# Nanobody mutations at the interface with a HicA-family toxin

The target is a bacterial addiction module toxin of the HicA family.

Target sequence: MKLPRDVSGRDLVKALCRDWGYRQVHQVGSHIILQTDTPQSHRISIPDHSRLRLGTFSAILRAVAQAKRVSKDDLLRSL

Starting nanobody sequence: QLQLVESGGGLVQAGGSLRLSCTASGRVLQMGWFRQGPGKEREFVASILWSSDRTYYADSVKGRFTISRDNAKNTLYLQMNSLKSEDTAVYYCAKARYYVDEASVPPEENYVVWGKGTRVTVSS

Modelled complex:
Amino acid sequence: MKLPRDVSGRDLVKALCRDWGYRQVHQVGSHIILQTDTPQSHRISIPDHSRLRLGTFSAILRAVAQAKRVSKDDLLRSL
Amino acid sequence: QLQLVESGGGLVQAGGSLRLSCTASGRVLQMGWFRQGPGKEREFVASILWSSDRTYYADSVKGRFTISRDNAKNTLYLQMNSLKSEDTAVYYCAKARYYVDEASVPPEENYVVWGKGTRVTVSS
Repeated sequence: MKLPRDVSGRDLVKALCRDWGYRQVHQVGSHIILQTDTPQSHRISIPDHSRLRLGTFSAILRAVAQAKRVSKDDLLRSL
Repeated sequence: QLQLVESGGGLVQAGGSLRLSCTASGRVLQMGWFRQGPGKEREFVASILWSSDRTYYADSVKGRFTISRDNAKNTLYLQMNSLKSEDTAVYYCAKARYYVDEASVPPEENYVVWGKGTRVTVSS
């Protein structure tokens, strides 16, 4: 699937917490820190930007896909 | 409020086949089938990640049961082949709170919306 160009940091945070077992544990400036404990502990930083840069968005999806042992397409379909 | 409605249960001879259906009234991501036999605790049968074909099966049903879904009908299926008397149970569909890789040990606590169940009786 093509990466959508209009995803905000908060949209991504909402989806990861709603569907993918993350919870917000902290915020450092404009970055929201999410934690998941399953299948293993993983922490990731999401910029709270109204439009994520595509490179940043792609890197976050890759990291989450690896941590959850799913594809980037699985994540994109949940947005 | 999300509702799950199972159907397709019934009486079937050993060695026979049956297909269960579960229609969801709203958005789902990970769905599963559980069953409870007479005098037994409820046990996991199979699960599917709705957006893809990632499936997991309990060892007791691998090769005999197939979980699947139809996005257009918002419906989950369980195709049960080569049925045995020990498959006699009330079968429940359930929706997970969030995705968990079930190959690791799927906690029943992660399933938060349940259907009322459909009874399957396998006669010898």

All structures and outcomes described here are computed predictions, not experimental measurements.

## L29Y and S51H

In the starting design, the first incumbent, binder L29 rests against target D19 and W20, while binder S51 contacts target R77 and forms a backbone hydrogen bond with it. The L29Y/S51H variant gives a large loss in predicted affinity. It cannot be placed reliably on the target, and neither mutation can be singled out.

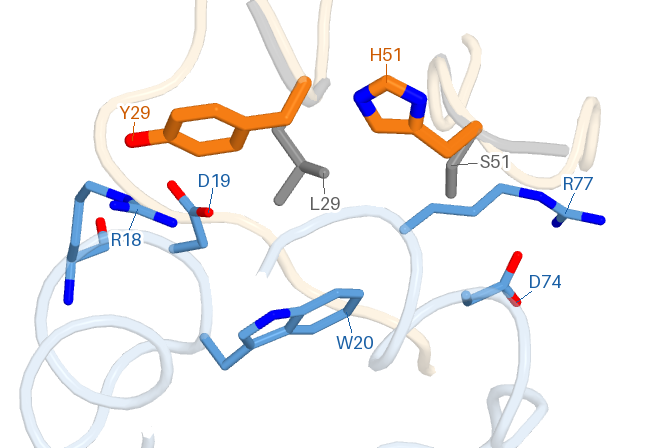
L29Y and S51H overlaid on the incumbent's pose near target D19, W20 and R77, with old side chains gray, new ones orange and target residues blue. Dashes in these pictures mark polar contacts in a single prediction; the description keeps to bonds found in a majority of the models.

## R27H

Binder R27 forms a salt bridge with target D19 and a hydrogen bond to the target S78 backbone, but lies near the like-charged target R18. Carrying R27H, the binder is expected to attach far less firmly. No dependable pose emerges. A shorter, mostly neutral histidine may be unable to replace the salt bridge in this background.

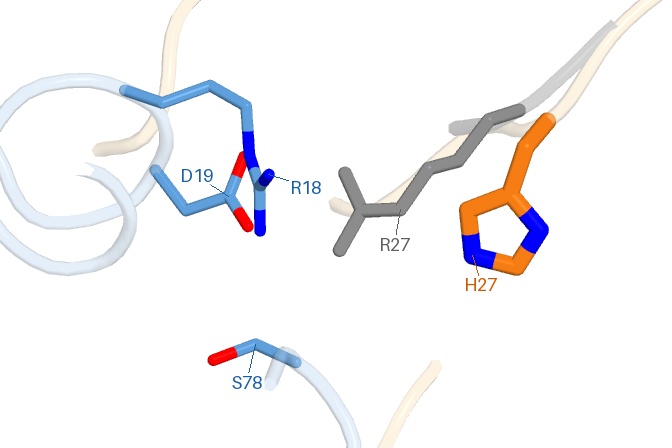
R27H overlaid on the incumbent's pose near target R18, D19 and S78.

## R27Y, S52G and Y98H

Binder R27 pairs with target D19, binder S52 hydrogen-bonds to target D74, and binder Y98 covers target D19, W20 and G21. Compared with the incumbent, R27Y/S52G/Y98H is predicted to reduce affinity sharply. The binding mode is unresolved, possibly because several anchoring points change at once.

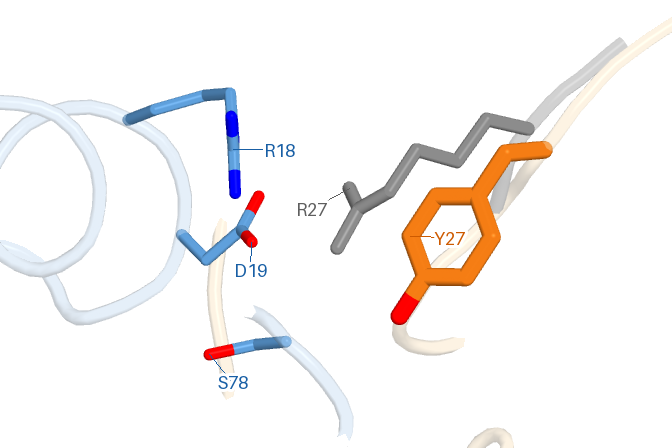
R27Y overlaid on the incumbent's pose near target R18, D19 and S78.

## Y98S

Y98S removes the binder ring that lies across target D19, W20 and G21. This variant is flagged as probably much looser than the incumbent. Its placement is uncertain, but serine is plausibly too small to cover that surface.

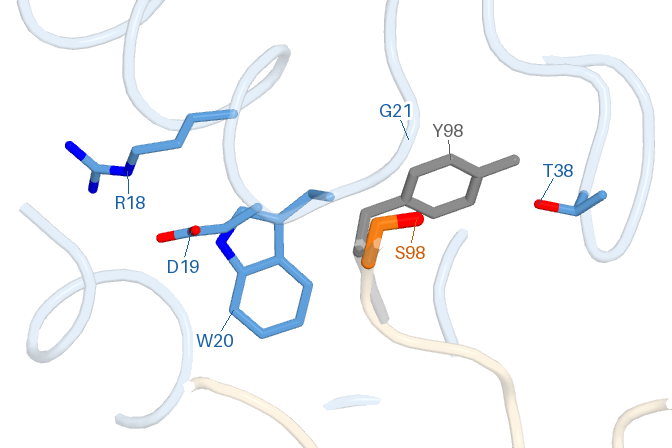
Y98S beside target D19, W20 and G21.

## L29F and S104R

Binder L29 contacts target D19 and W20, whereas binder S104 only grazes target P39 and R69. In silico, L29F with S104R should raise affinity, and this variant becomes the incumbent. F29 keeps the leucine's partners and also reaches target S78. R104 finds no stable partner, and binder L49 loses contact with target W20. The ring's wider reach may explain the gain, although neither mutation is tested alone.

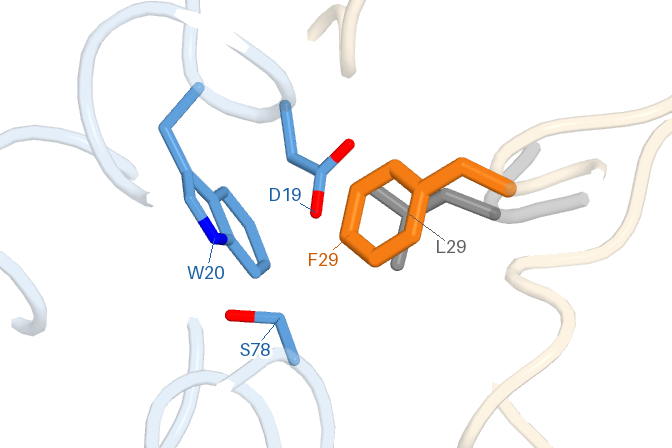
L29F beside target D19, W20 and S78.

## R27H in the F29/R104 background

R27H again replaces the binder arginine, which now leans on target R18 while pairing with target D19. In its presence, modelled binding appears greatly diminished. The complex has no reliable geometry, suggesting that F29 and R104 do not make up for the missing salt bridge.

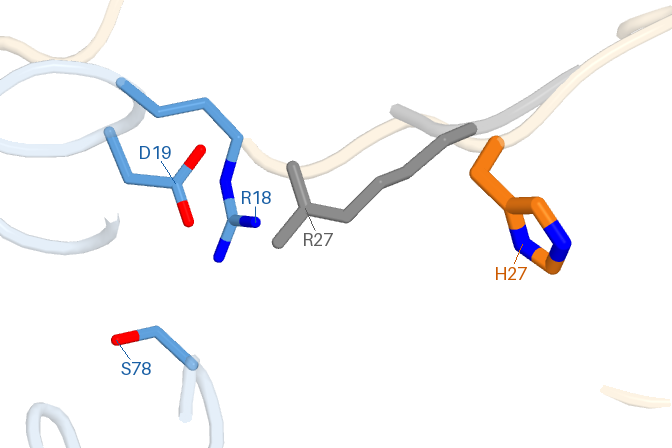
R27H superimposed on the incumbent's pose beside target R18, D19 and S78.

## R27H and Y98H

Binder R27 and Y98 both meet target D19, with the arginine also touching target R18 and the tyrosine target W20 and G21. The R27H/Y98H variant shows a large predicted affinity loss. Its contacts cannot be assigned, and the second histidine evidently does not rescue the first here.

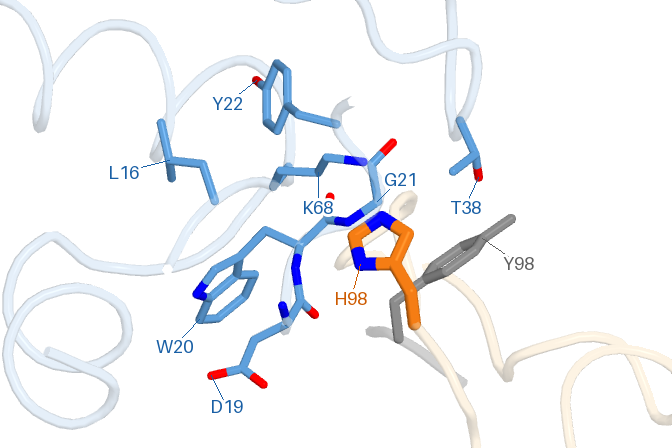
Y98H overlaid on the incumbent's pose near target D19, W20 and G21.

## F29Y, S51K and Y99W

Binder F29 sits against target D19, W20 and S78, and binder S51 against target R77. Binder Y99 contacts target W20 and V70 and shares a backbone-to-backbone hydrogen bond with target D19. With F29Y, S51K and Y99W, the binder is expected to hold much less firmly. No trustworthy pose results. Lysine may repel target R77, or the larger rings may fit poorly, but these effects cannot be separated.

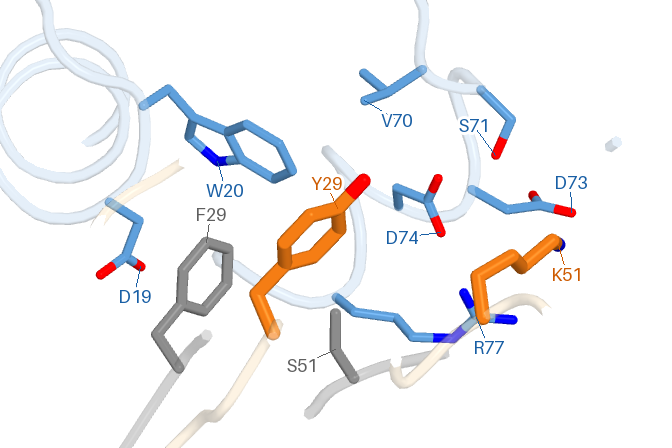
F29Y and S51K beside target D19, W20, D74 and R77.

## R27H, Y98H and P106R

Binder R27 engages target R18 and D19, binder Y98 spans target D19 to G21, and binder P106 has no persistent target contact. Relative to the incumbent, R27H/Y98H/P106R is predicted to enhance affinity, and all three mutations are carried forward.

H27 hydrogen-bonds to target R18 and D19, plausibly easing the repulsion between arginines, while H98 rests on target D19 and G21. Binder S51 reaches target S78 and bonds to the target D74 backbone, and binder Y99 bonds to the target K68 backbone. Binder L49 leaves target D74, and binder D101 loses its salt bridge with target R69.

Only P106R distinguishes this variant from R27H/Y98H, so it accounts for the reversal. Contacts do not explain how, since R106 has no stable target partner. Replacing a rigid proline may let the binder loop settle differently.

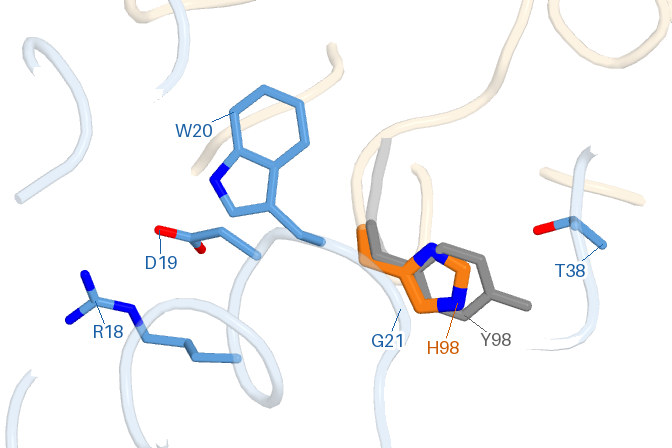
Y98H beside target R18, D19, W20 and G21.

## F29Y

F29Y adds a hydroxyl to the binder ring that meets target D19, W20 and S78. The prediction flags it as probably far looser than the incumbent. Y29 retains those contacts and adds a hydrogen bond to the target D74 backbone. However, binder S51 loses its own bond to that backbone and its contact with target S78, and binder Y99 loses its bond to target K68. The hydroxyl seems to disturb more than it contributes.

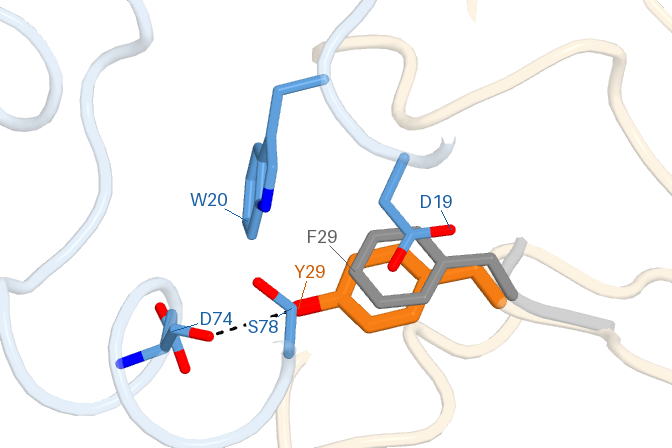
F29Y beside target D19, W20, D74 and S78.

## H27R and H98Y

Binder H27 hydrogen-bonds to target R18 and D19, and binder H98 touches target D19 and G21. In silico, reverting both through H27R and H98Y should lower affinity. R27 regains the salt bridge and Y98 reaches target W20 again, but the like-charge encounter with target R18 returns. Binder S51 and Y99 also lose their bonds to the target D74 and K68 backbones. With R106 present, the histidine pair apparently supports the better arrangement.

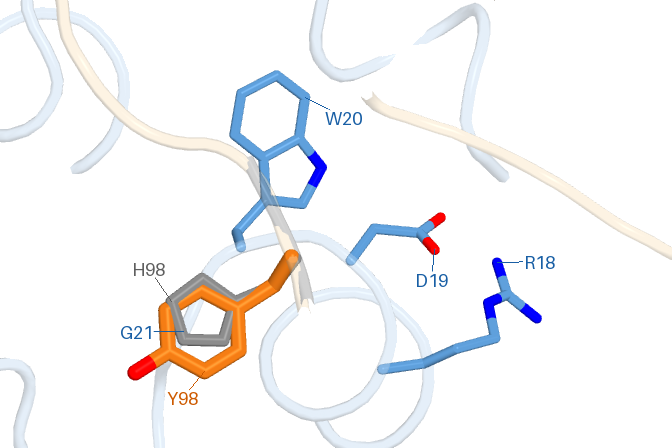
H98Y beside target R18, D19, W20 and G21.

## F29L, M31L and H98Y

Binder F29 contacts target D19, W20 and S78, binder H98 contacts target D19 and G21, and binder M31 has no regular target partner. In the presence of F29L, M31L and H98Y, predicted binding appears diminished. L29 falls short of target S78, L31 stays uninvolved, and Y98 adds contact with target R18. Binder S51 shifts its contacts, and binder Y99 disengages from target K68. The lost packing may outweigh the additions, though no mutation is isolated.

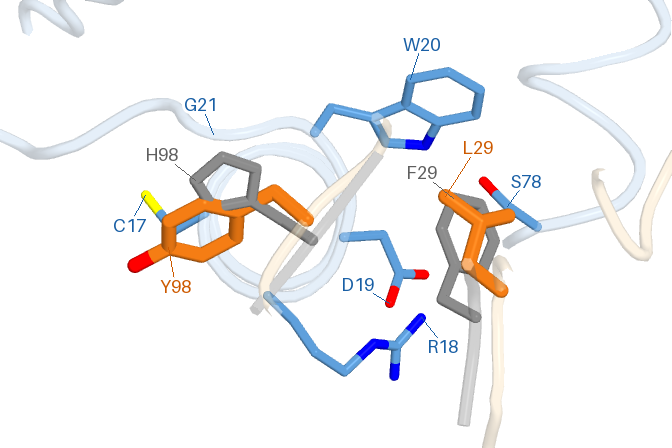
H98Y and F29L beside target R18, D19, W20, G21 and S78.

## V100L

Binder V100 neighbors Y99 but makes no lasting contact with the target. The V100L variant yields a predicted affinity gain and becomes the incumbent. L100 likewise lacks a stable partner, so contacts leave the gain unexplained. An effect on the loop's conformation is possible.

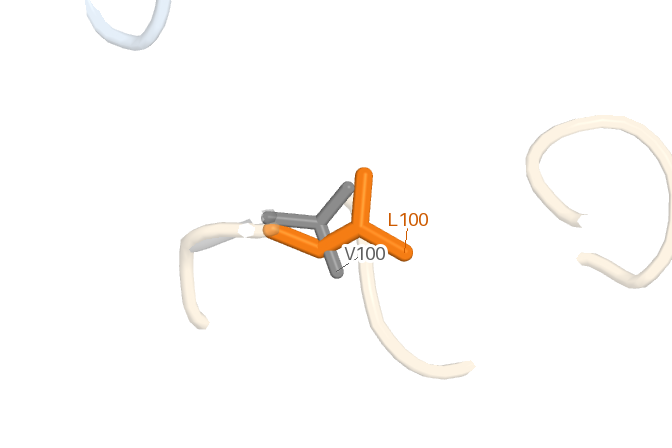
V100L, with no target residue near enough to be drawn.

## S51F, H98W and R104Y

Binder S51 bonds to the target D74 backbone and touches target R77 and S78. Binder H98 lies on target D19 and G21, and binder R104 now meets target T38. Carrying S51F, H98W and R104Y, the binder is expected to attach less firmly. F51 keeps only target R77, W98 finds no new partner, and Y104 adds target P39. Binder R54 gains a bond to the target R69 backbone. These additions may not repay the loss of the serine's interactions.

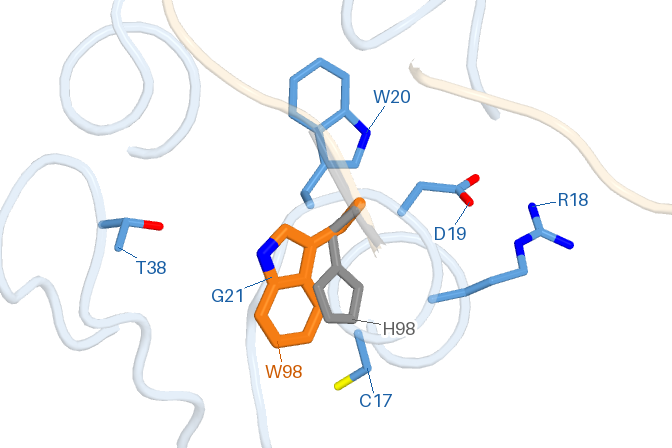
H98W beside target D19, W20, G21 and T38.

## S52R

Binder S52 hydrogen-bonds to target D74. Against the incumbent, S52R is predicted to reduce affinity greatly. Despite its complementary charge, R52 makes no consistent target contact. Binder S51 also loses target S78, and binder Y99 its bond to target K68. Arginine is probably too long for a site that suits a short hydrogen-bond donor.

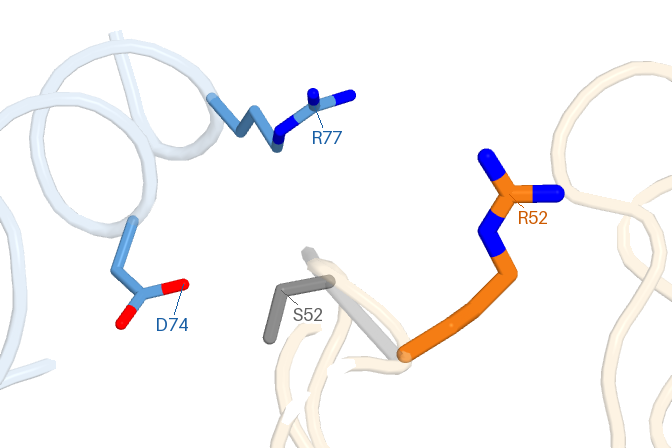
S52R beside target D74 and R77.

## F29L and H98G

F29L and H98G remove two binder rings, one on target D19, W20 and S78 and the other on target D19 and G21. The variant is flagged as likely to bind much more loosely than the incumbent. L29 misses target S78, G98 only brushes target R18 and D19, and binder R54 loses its salt bridge with target D74. Reduced packing is a plausible cause, consistent with Y98S.

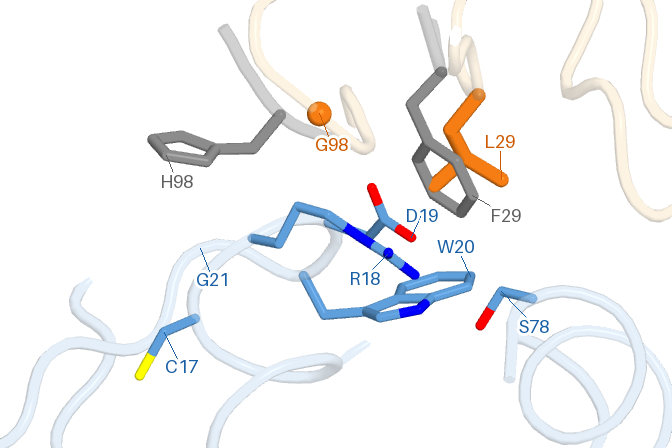
F29L and H98G beside target R18, D19, W20, G21 and S78.

## The final design and what the predictions favor

The best design carries R27H, L29F, Y98H, V100L, S104R and P106R. It is predicted to bind far better than the starting nanobody, and its interface is modelled with confidence.

Final sequence: QLQLVESGGGLVQAGGSLRLSCTASGHVFQMGWFRQGPGKEREFVASILWSSDRTYYADSVKGRFTISRDNAKNTLYLQMNSLKSEDTAVYYCAKARHYLDEARVRPEENYVVWGKGTRVTVSS

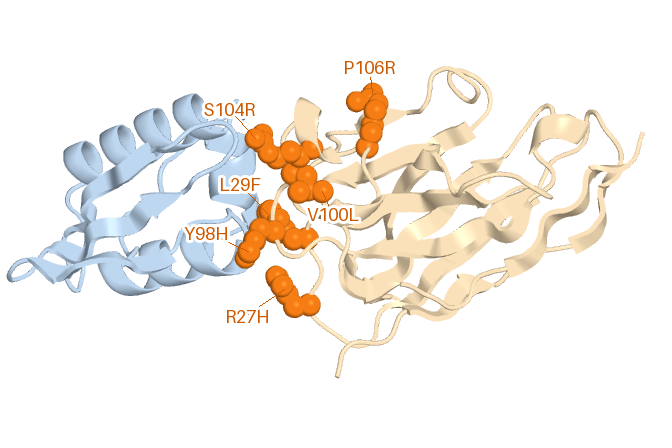
The final complex, with the target pale blue, the binder pale orange and side chains that differ from the start as orange spheres.

The predictions favor rings around target R18 to G21: phenylalanine at binder position 29 and histidines at 27 and 98. The histidine pair is favored only alongside P106R, and without it every variant replacing R27 fares much worse. Binder Y99 completes this patch, contacting target W20, K68 and V70 and bonding to the target D19 and K68 backbones.

Near target D74, R77 and S78, the models favor small polar serines at binder positions 51 and 52, with binder R54 supplying a salt bridge to target D74. Binder L100 and R106 appear to help indirectly.

The predictions argue against tyrosine at binder position 29, arginine at 52 and very small residues at 98. Bulky residues at 51 also look unfavorable, although they are tested only alongside other mutations.